The target is the ACT domain-containing protein ACR from commelinids.

Target sequence: MISLPNIVDVDIATHIEIHDDGPERSLLLVETADRPGLLIDLVKIISDNSVTVQSGEFDTEGLLAKAKFHVSYRGKPLIKSLKDVIVNSLRYYLRRPTTEDASF

Starting nanobody, numbered sequentially along the chain: QVQLQESGGGLVQPGGSLRLSCAASGSISSLNFGGWYRQAPGKQRELVAAILSGGAEIYADSVKGRFTISRDNAKNTVYLQMNSLKPEDTAVYYCTAFLVGEPTDYWGQGTQVTVSS

Modelled complex:
């Protein structure tokens, strides 16, 4: 009889939160599995939606990356529809399997 | 089309300093992201530092307090000042940037930094 914890495929839950942080910006929190180029890809997705990244932090703990961004749209917090676009775009990107460093 | 060109790499002793430059050329109005990644042999490419369009600076924990990123928007150039260098900083350093709305990121060819006695 064997009872052991399985270290199975890393199905690390991706956690994305966004909420307003004062009258001029929103706070976007992303926790996900770390991967090469993660920061530039996150910032690009945000920027491609005309959202400005004012500041950010990027930290790793083991296999996880934790990113925090202060974001704005034309000097204002993101409205709900834009928040939803950002979250959905990030989830779509983050659900895709990590490819090897072959793009380099 | 944009090309990124790194410069400033070389051989330096532990505790030394180097300044890397990344100049963008071609038809470009402004960089939306200026970043440095590095790759040591046998390792994955890892973030070193980034400077965002709003001026915010992000650093990997391993370089905080030793490296400083900056940019000169008029020259479309991003700089990485590396102080208190250690042997574990030895790697090929790549600069990277993107333009909003373009499908791919730009990457430089890399510049070797070697920290050795």
């Amino acid at each position: 009889m064997i009872s052991l914890p399985n270290i199975v495929d890393v199905d690390i839950a991706t956690h994305i939160e966004i909420h307003d942080d004062g009258p001029e910006r929103s706070l976007l929190l992303v926790e996900t599995a770390d991967r090469p180029g993660l920061l530039i890809d996150l910032v690009k997705i945000i920027s491609d939606n005309s959202v400005t990244v004012q500041s950010g932090e990027f930290d790793t703990e083991g296999l996880l990356a934790k990113a925090k961004f202060h974001v704005s749209y034309r000097g204002k917090p993101l409205i709900k529809s834009l928040k939803d676009v950002i979250v959905n775009s990030l989830r779509y990107y983050l659900r895709r399997p990590t490819t090897e460093d072959a793009s380099f | 089309q944009v090309q990124l060109q790194e410069s400033g790499g070389g051989l330096v002793q532990p505790g030394g300093s180097l300044r890397l430059s990344c100049a963008a050329s071609g038809s470009i109005s402004s960089l939306n992201f200026g970043g440095w990644y590095r790759q040591a042999p046998g390792k994955q490419r890892e973030l070193v530092a980034a400077i965002l369009s709003g001026g915010a600076e992000i650093y990997a924990d391993s370089v905080k307090g030793r490296f400083t990123i900056s940019r000169d928007n008029a020259k479309n150039t991003v700089y990485l000042q590396m102080n208190s260098l250690k042997p574990e900083d030895t790697a090929v350093y790549y600069c990277t940037a993107f333009l909003v709305g373009e499908p791919t990121d730009y990457w430089g060819q890399g510049t070797q930094v070697t920290v050795s006695s």

All structures and changes in binding described here are computed predictions, not laboratory measurements.

## Candidate 1: G54N, F98Y, V100E

For this binder, the combination of G54N, F98Y and V100E is predicted to help binding. In CDR2, G54 has no steady partner, whereas N54 hydrogen-bonds to the backbone of target V53. In CDR3, F98 lies against target I40, V43, K44 and S47, and Y98 trades this packing for a hydrogen bond to K44. Binder E100 gives up the contact that valine makes with target S47.

The pose shifts, and binder E57 forms a backbone hydrogen bond with target strand residue G56. The new polar bonds may outweigh the lost packing, but no single substitution can be credited. All three are carried forward as the running best.

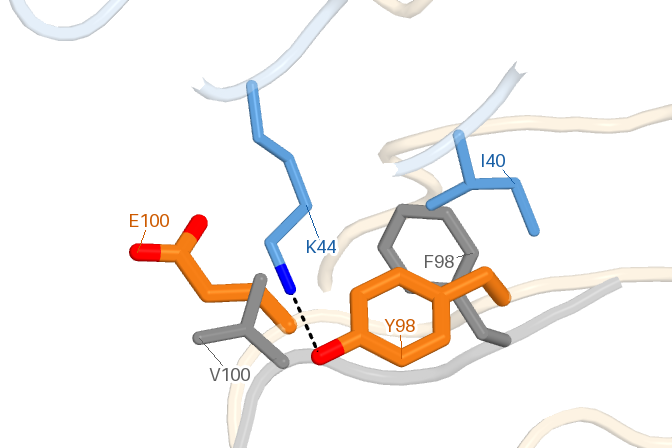
F98Y and V100E near target I40 and K44, with the old binder laid onto the new pose, old side chains in gray, new ones in orange and target residues in blue. Each close-up shows one of several predicted models, with close polar atoms joined by dashes; the description keeps to bonds found in a majority of the models.

## Candidate 2: L52G, N54R, E57A

For the variant with L52G, N54R and E57A, the predicted strength of binding shrinks sharply. In the running best, these CDR2 residues all meet the target: L52 rests on target V43 and V53, while N54 and E57 bond to the backbone of target V53 and G56, respectively. The variant cannot be placed reliably. Losing the leucine side chain or the asparagine amide could be responsible, and none of the substitutions is kept.

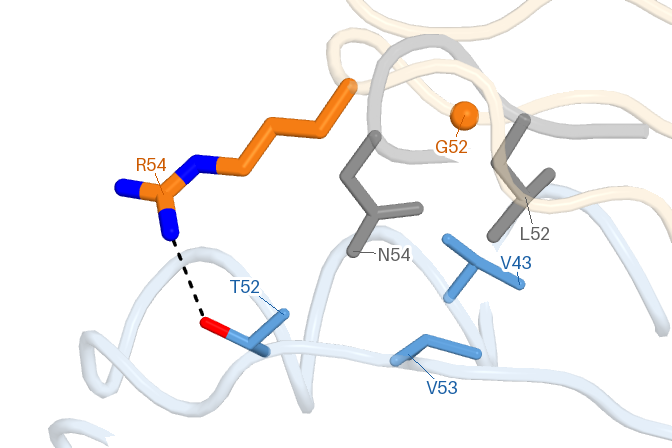
N54R and L52G, with target V43, T52 and V53.

## Candidate 3: I58S

Versus the running best, the I58S variant is expected to be much the weaker binder. I58 in CDR2 reaches both target helix residue L39 and target strand residues G56 and E57. The variant has no dependable pose, plausibly because a small, polar serine cannot cover the surface that isoleucine buries. I58 stays.

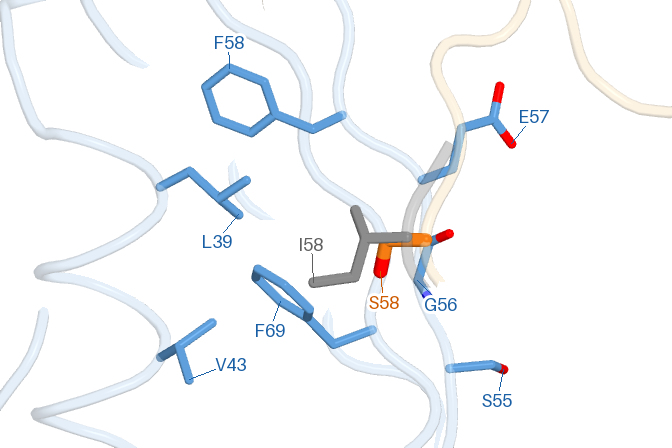
I58S laid onto the earlier design's pose, with target L39, V43, S55, G56, E57, F58 and F69.

## Candidate 4: Y59F

Carrying Y59F, the modelled complex with the target appears more stable than the running best. This CDR2 position pairs its backbone with that of target G56 and F58, with or without the hydroxyl. Elsewhere, binder Y98 and D105 gain contact with target I40. That added packing may contribute, but the contacts at position 59 do not explain the gain. Y59F joins the running best.

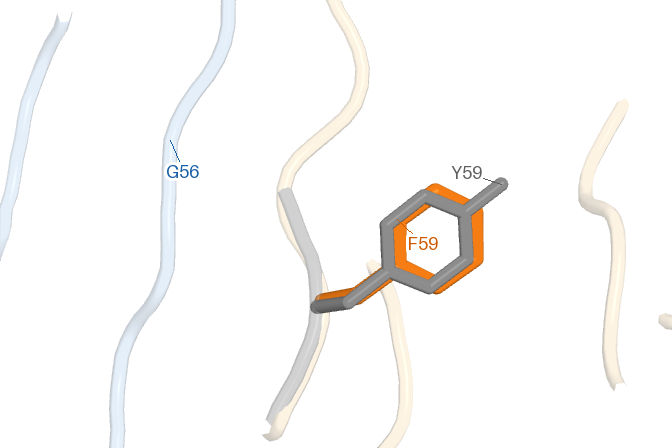
Y59F beside target G56.

## Candidate 5: F33V, A56S, Y98W

Together, F33V, A56S and Y98W are predicted to hinder binding severely. Before the change, F33 in CDR1 covers target L39 and I40, A56 in CDR2 touches target V53 and Q54, and Y98 lies against target I40 and K44, hydrogen-bonding to the latter. No clear binding mode emerges afterwards. Shrinking one side chain and enlarging another beside target I40 may spoil the fit, although a cost from A56S cannot be excluded. The candidate is dropped.

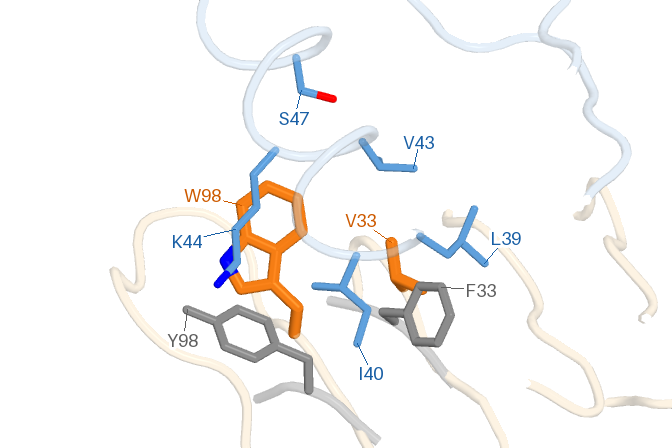
Y98W and F33V, with target L39, I40, V43, K44 and S47.

## Candidate 6: F33W

For the F33W variant, the computed strength of binding falls steeply. Tryptophan touches target L39 and I40 just as phenylalanine does, so the contacts do not account for the loss. The larger indole may fit this hydrophobic part of the helix less comfortably. F33 is retained.

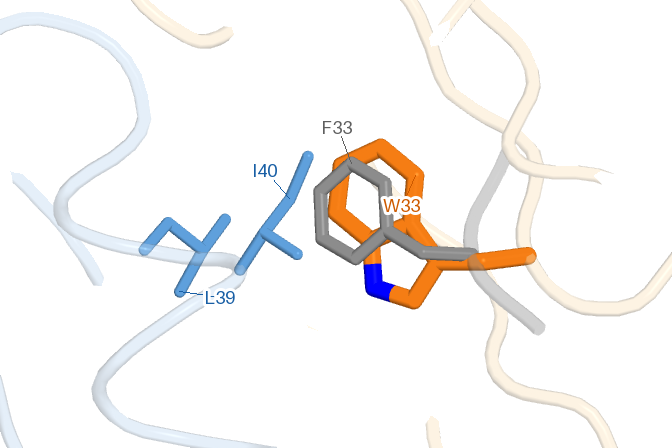
F33W, with target L39 and I40.

## Candidate 7: N54Y

Against the running best, the N54Y variant is predicted to be by far the weaker binder. The compact amide of N54 hydrogen-bonds to the backbone of target V53, and with tyrosine the binder's placement becomes uncertain. A bulky ring probably cannot present a polar group at the same short distance. N54 stays.

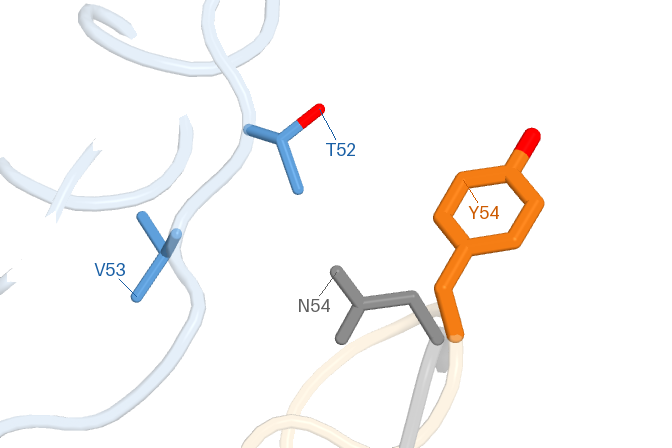
N54Y laid onto the earlier design's pose, with target T52 and V53.

## Candidate 8: L52N, N54T, Y98I

With L52N, N54T and Y98I, the modelled complex appears far less stable than the running best. The substitutions put a polar group where leucine meets target V43 and V53, shorten the side chain that bonds to the V53 backbone, and remove the tyrosine that bonds to target K44. Any of these could matter, and the variant yields no trustworthy structure to distinguish them. None is carried forward.

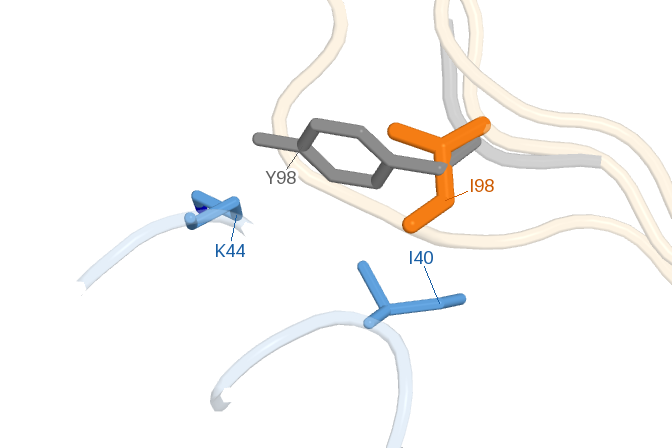
Y98I laid onto the earlier design's pose, with target I40 and K44.

## Candidate 9: I58A

For this binder, I58A is expected to hinder binding greatly. Alanine leaves only a methyl group where isoleucine contacts target L39, G56 and E57, and the pose is again unresolved. Because nonpolar alanine and polar serine both fare poorly, the position seems to need bulk as well as hydrophobicity. I58 is kept.

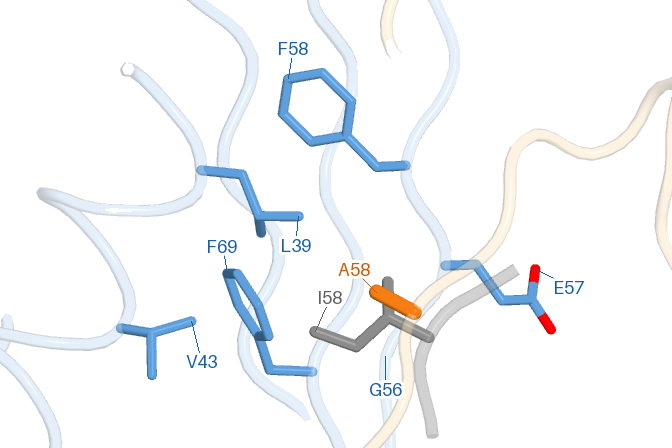
I58A, with target L39, V43, G56, E57, F58 and F69.

## Candidate 10: L52W, E57Y

For the variant with L52W and E57Y, predicted binding strength shrinks markedly, and no reliable arrangement is found. Tryptophan may be too large for the space that binder L52 occupies against target V43 and V53. Binder E57 bonds to target G56 through its backbone, which tyrosine could in principle also do, but the two effects are not separated. The running best is unchanged.

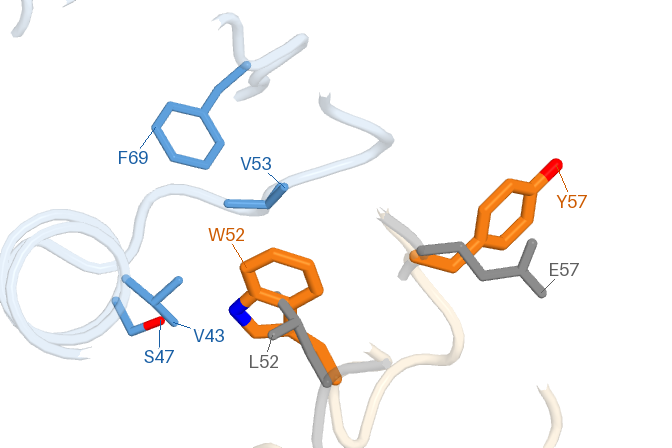
L52W and E57Y, with target V43, S47, V53 and F69.

## Candidate 11: N54Q, F59I

Versus the running best, the variant with N54Q and F59I is computed to be a much weaker binder. Glutamine lengthens the side chain that bonds to target V53, and isoleucine places a branch next to the backbone that pairs with target G56 and F58. The variant's contacts are too uncertain to describe. A need for precise reach at position 54 would agree with N54Y, although F59I may also contribute. Both are discarded.

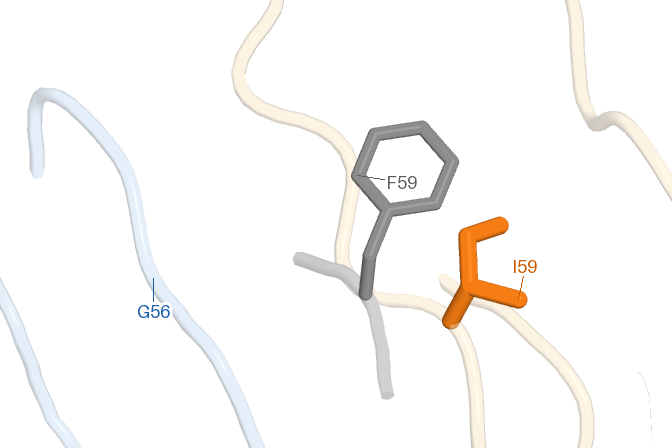
F59I beside target G56.

## Candidate 12: F59R

Carrying F59R, the predicted complex appears about as stable as the running best. Arginine preserves the backbone hydrogen bonds to target G56 and F58. Tolerance of so different a side chain suggests that this position acts mainly through its main chain. With no clear gain, F59 remains.

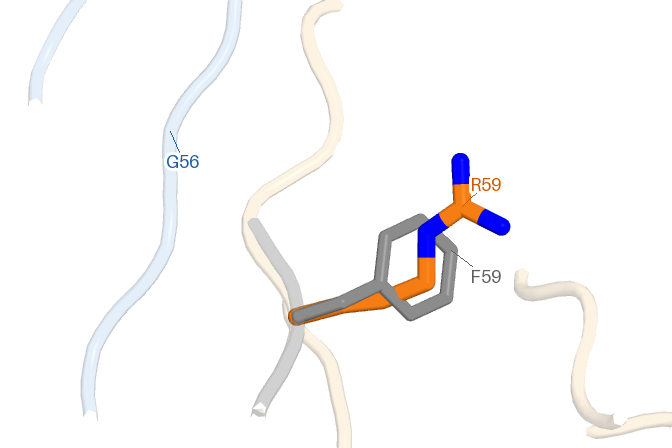
F59R beside target G56.

## Candidate 13: F33P, F59L, D105Y

In combination, F33P, F59L and D105Y are predicted to hinder binding strongly. Binder P33 keeps contact with target I40 but loses L39, while L59 retains the backbone pairing. In CDR3, Y105 exchanges the aspartate's contact with target I40 for packing against G37 and a hydrogen bond to the P36 backbone. Binder Y98 also loses its bond to target K44. Removing the F33 ring is a plausible cause, though it is not isolated here, and the candidate is set aside.

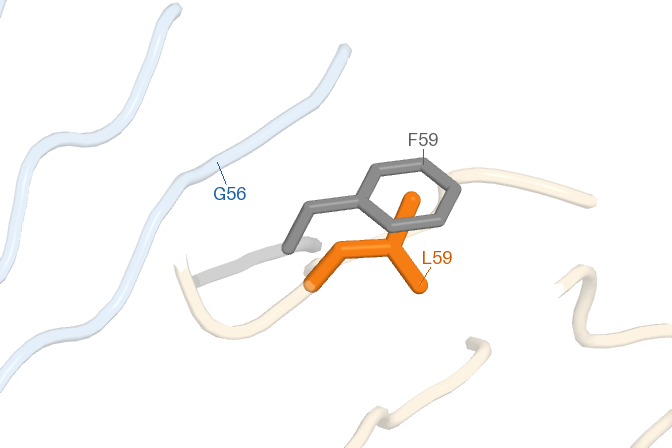
F59L beside target G56.

## Candidate 14: Y98F

For the Y98F variant, the modelled strength of binding shrinks. Phenylalanine still lies against target I40 and K44, but the hydrogen bond to K44 disappears. Since the two side chains differ only by a hydroxyl, that group appears to add something beyond the packing of the ring. Y98 stays.

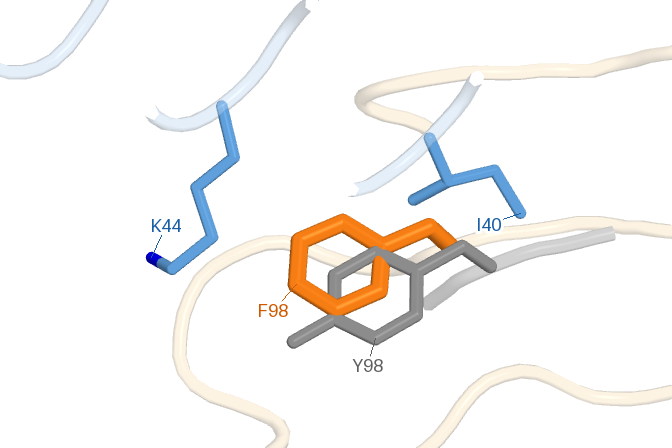
Y98F, with target I40 and K44.

## Candidate 15: F33Y

Relative to the running best, the F33Y variant is expected to bind far more weakly. Y33 retains target I40 but loses L39. Binder Y98 also loses its hydrogen bond to target K44, and binder D105 its contact with target I40. A hydroxyl, favorable at position 98, may here be poorly accommodated among hydrophobic side chains and disturb its neighbors. F33 is kept.

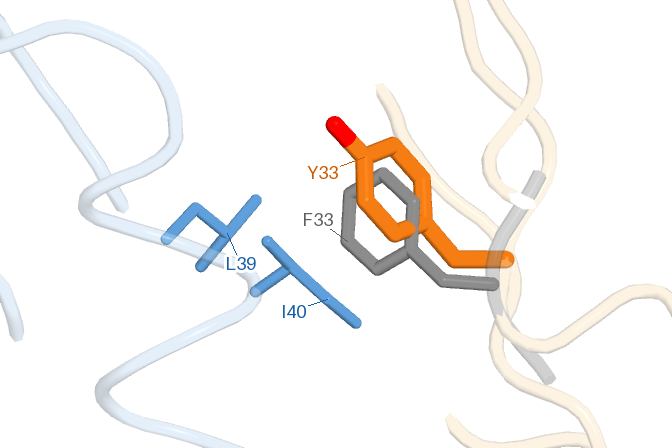
F33Y, with target L39 and I40.

## Candidate 16: D105R

With D105R, the computed complex appears more stable than the running best. Binder D105 touches target I40, and in the starting design it lies close to the like charge of target D41. R105 forms a salt bridge with D41 and extends along target G37 and I40, so complementary charge and longer reach are likely reasons for the gain.

The pose also shifts. Binder F33 moves from target L39 and I40 to V43, K44 and S47, and binder A56 leaves target V53. D105R enters the running best.

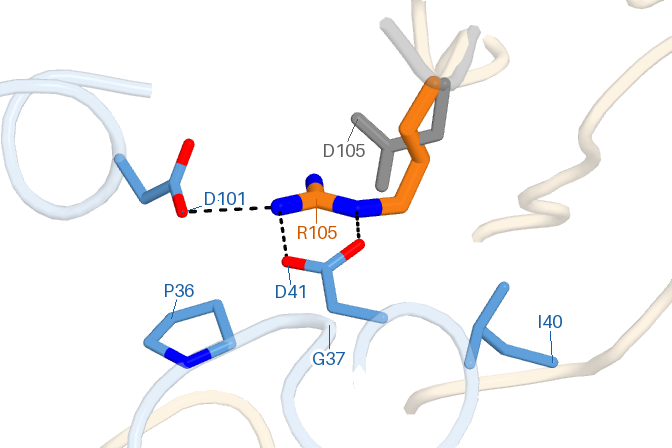
D105R, with the old binder laid onto the new pose and target P36, G37, I40, D41 and D101 drawn.

## Candidate 17: F59Y

For this binder, F59Y is predicted to be roughly binding-neutral. In the shifted pose, either ring makes only glancing contact with target F58. The earlier advantage of phenylalanine over tyrosine therefore seems to depend on the surrounding sequence and pose. The running best keeps F59.

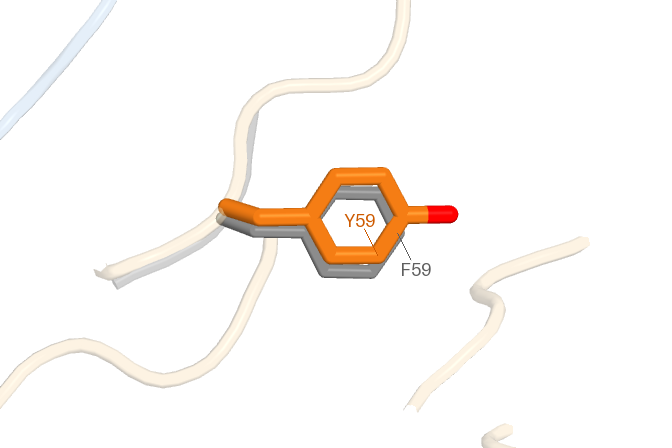
F59Y, with no target residue close enough to be drawn.

## Candidate 18: G35W

For the G35W variant, the expected strength of binding drops sharply. G35 in CDR1 has no consistent target contact, whereas tryptophan reaches target I40 and V43. However, the pose shifts and binder F33 loses target V43, K44 and S47. The indole probably displaces more useful packing than it supplies, so G35 is retained.

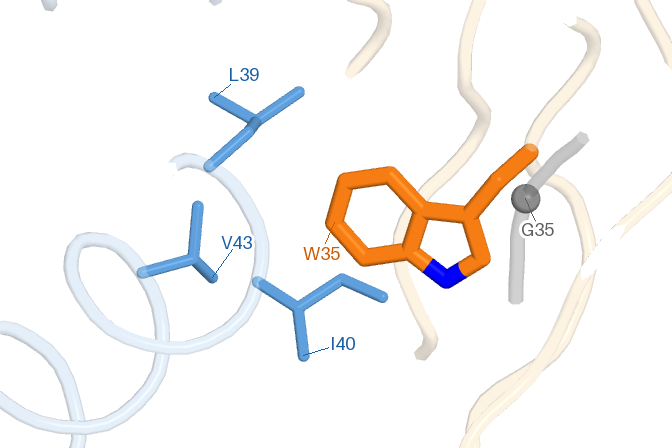
G35W, with target L39, I40 and V43.

## Candidate 19: N32D, E57P

Versus the running best, the variant with N32D and E57P is predicted to be the stronger binder. Position 32 in CDR1 has no steady target contact before or after, and binder position 57 only grazes target G56 as either residue.

The contacts change elsewhere. Binder F33 gains target I40 and loses S47, binder Q44 gains target P36, and binder L52 gains target S55. Binder N54 loses its bond to the target V53 backbone, and binder Y98 its packing against target D41. The benefit seems indirect, perhaps through proline stiffening CDR2, but neither substitution is tested alone. Both are carried forward.

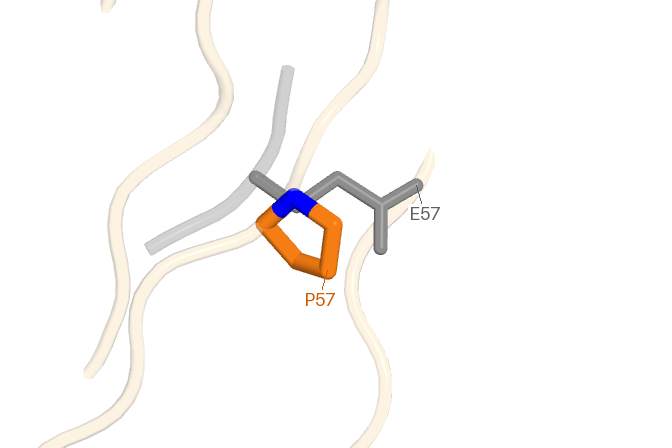
E57P, with no target residue close enough to be drawn.

## The overall best design

Candidate 19 is the best design overall, carrying N32D, G54N, E57P, Y59F, F98Y, V100E and D105R. Its interface is modelled with confidence, and its predicted binding is far better than that of the starting nanobody.

Final sequence: QVQLQESGGGLVQPGGSLRLSCAASGSISSLDFGGWYRQAPGKQRELVAAILSNGAPIFADSVKGRFTISRDNAKNTVYLQMNSLKPEDTAVYYCTAYLEGEPTRYWGQGTQVTVSS

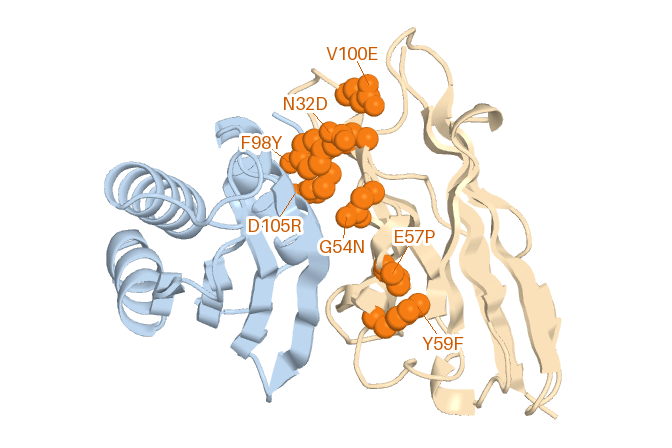
The whole final complex, with the target in pale blue, the binder in pale orange and the side chains that differ from the start as orange spheres.

## What the target wants from a binder

The predictions favor closely sized hydrophobic side chains over the target's helix and neighboring strand. Binder F33 covers target I40, V43 and K44, binder I58 meets target L39, G56 and E57, and binder L52 meets target V43 and S55. Single substitutions support phenylalanine at 33 and isoleucine at 58, while the case for L52 rests on combined changes.

Around this packing, they favor specific polar partners. Arginine at binder position 105 pairs with target D41. Tyrosine at 98 combines ring packing against target I40 and K44 with a hydrogen bond, made to D41 in the final pose. Asparagine at binder position 54 reaches the backbone of the target strand, finally at Q54. Framework residues Y37, Q44, R45, L47 and W107 complete the site, mostly around target P36 to L39, although none is varied. Binder position 59 is comparatively permissive, accepting arginine or tyrosine in the settings where each replaces phenylalanine alone.

The predictions disfavor a larger or hydroxyl-bearing ring at binder position 33, a small residue at 58, tyrosine at 54 and tryptophan at 35. Less severely, they disfavor removing the hydroxyl at 98 or keeping aspartate at 105, near the negative charge of target D41.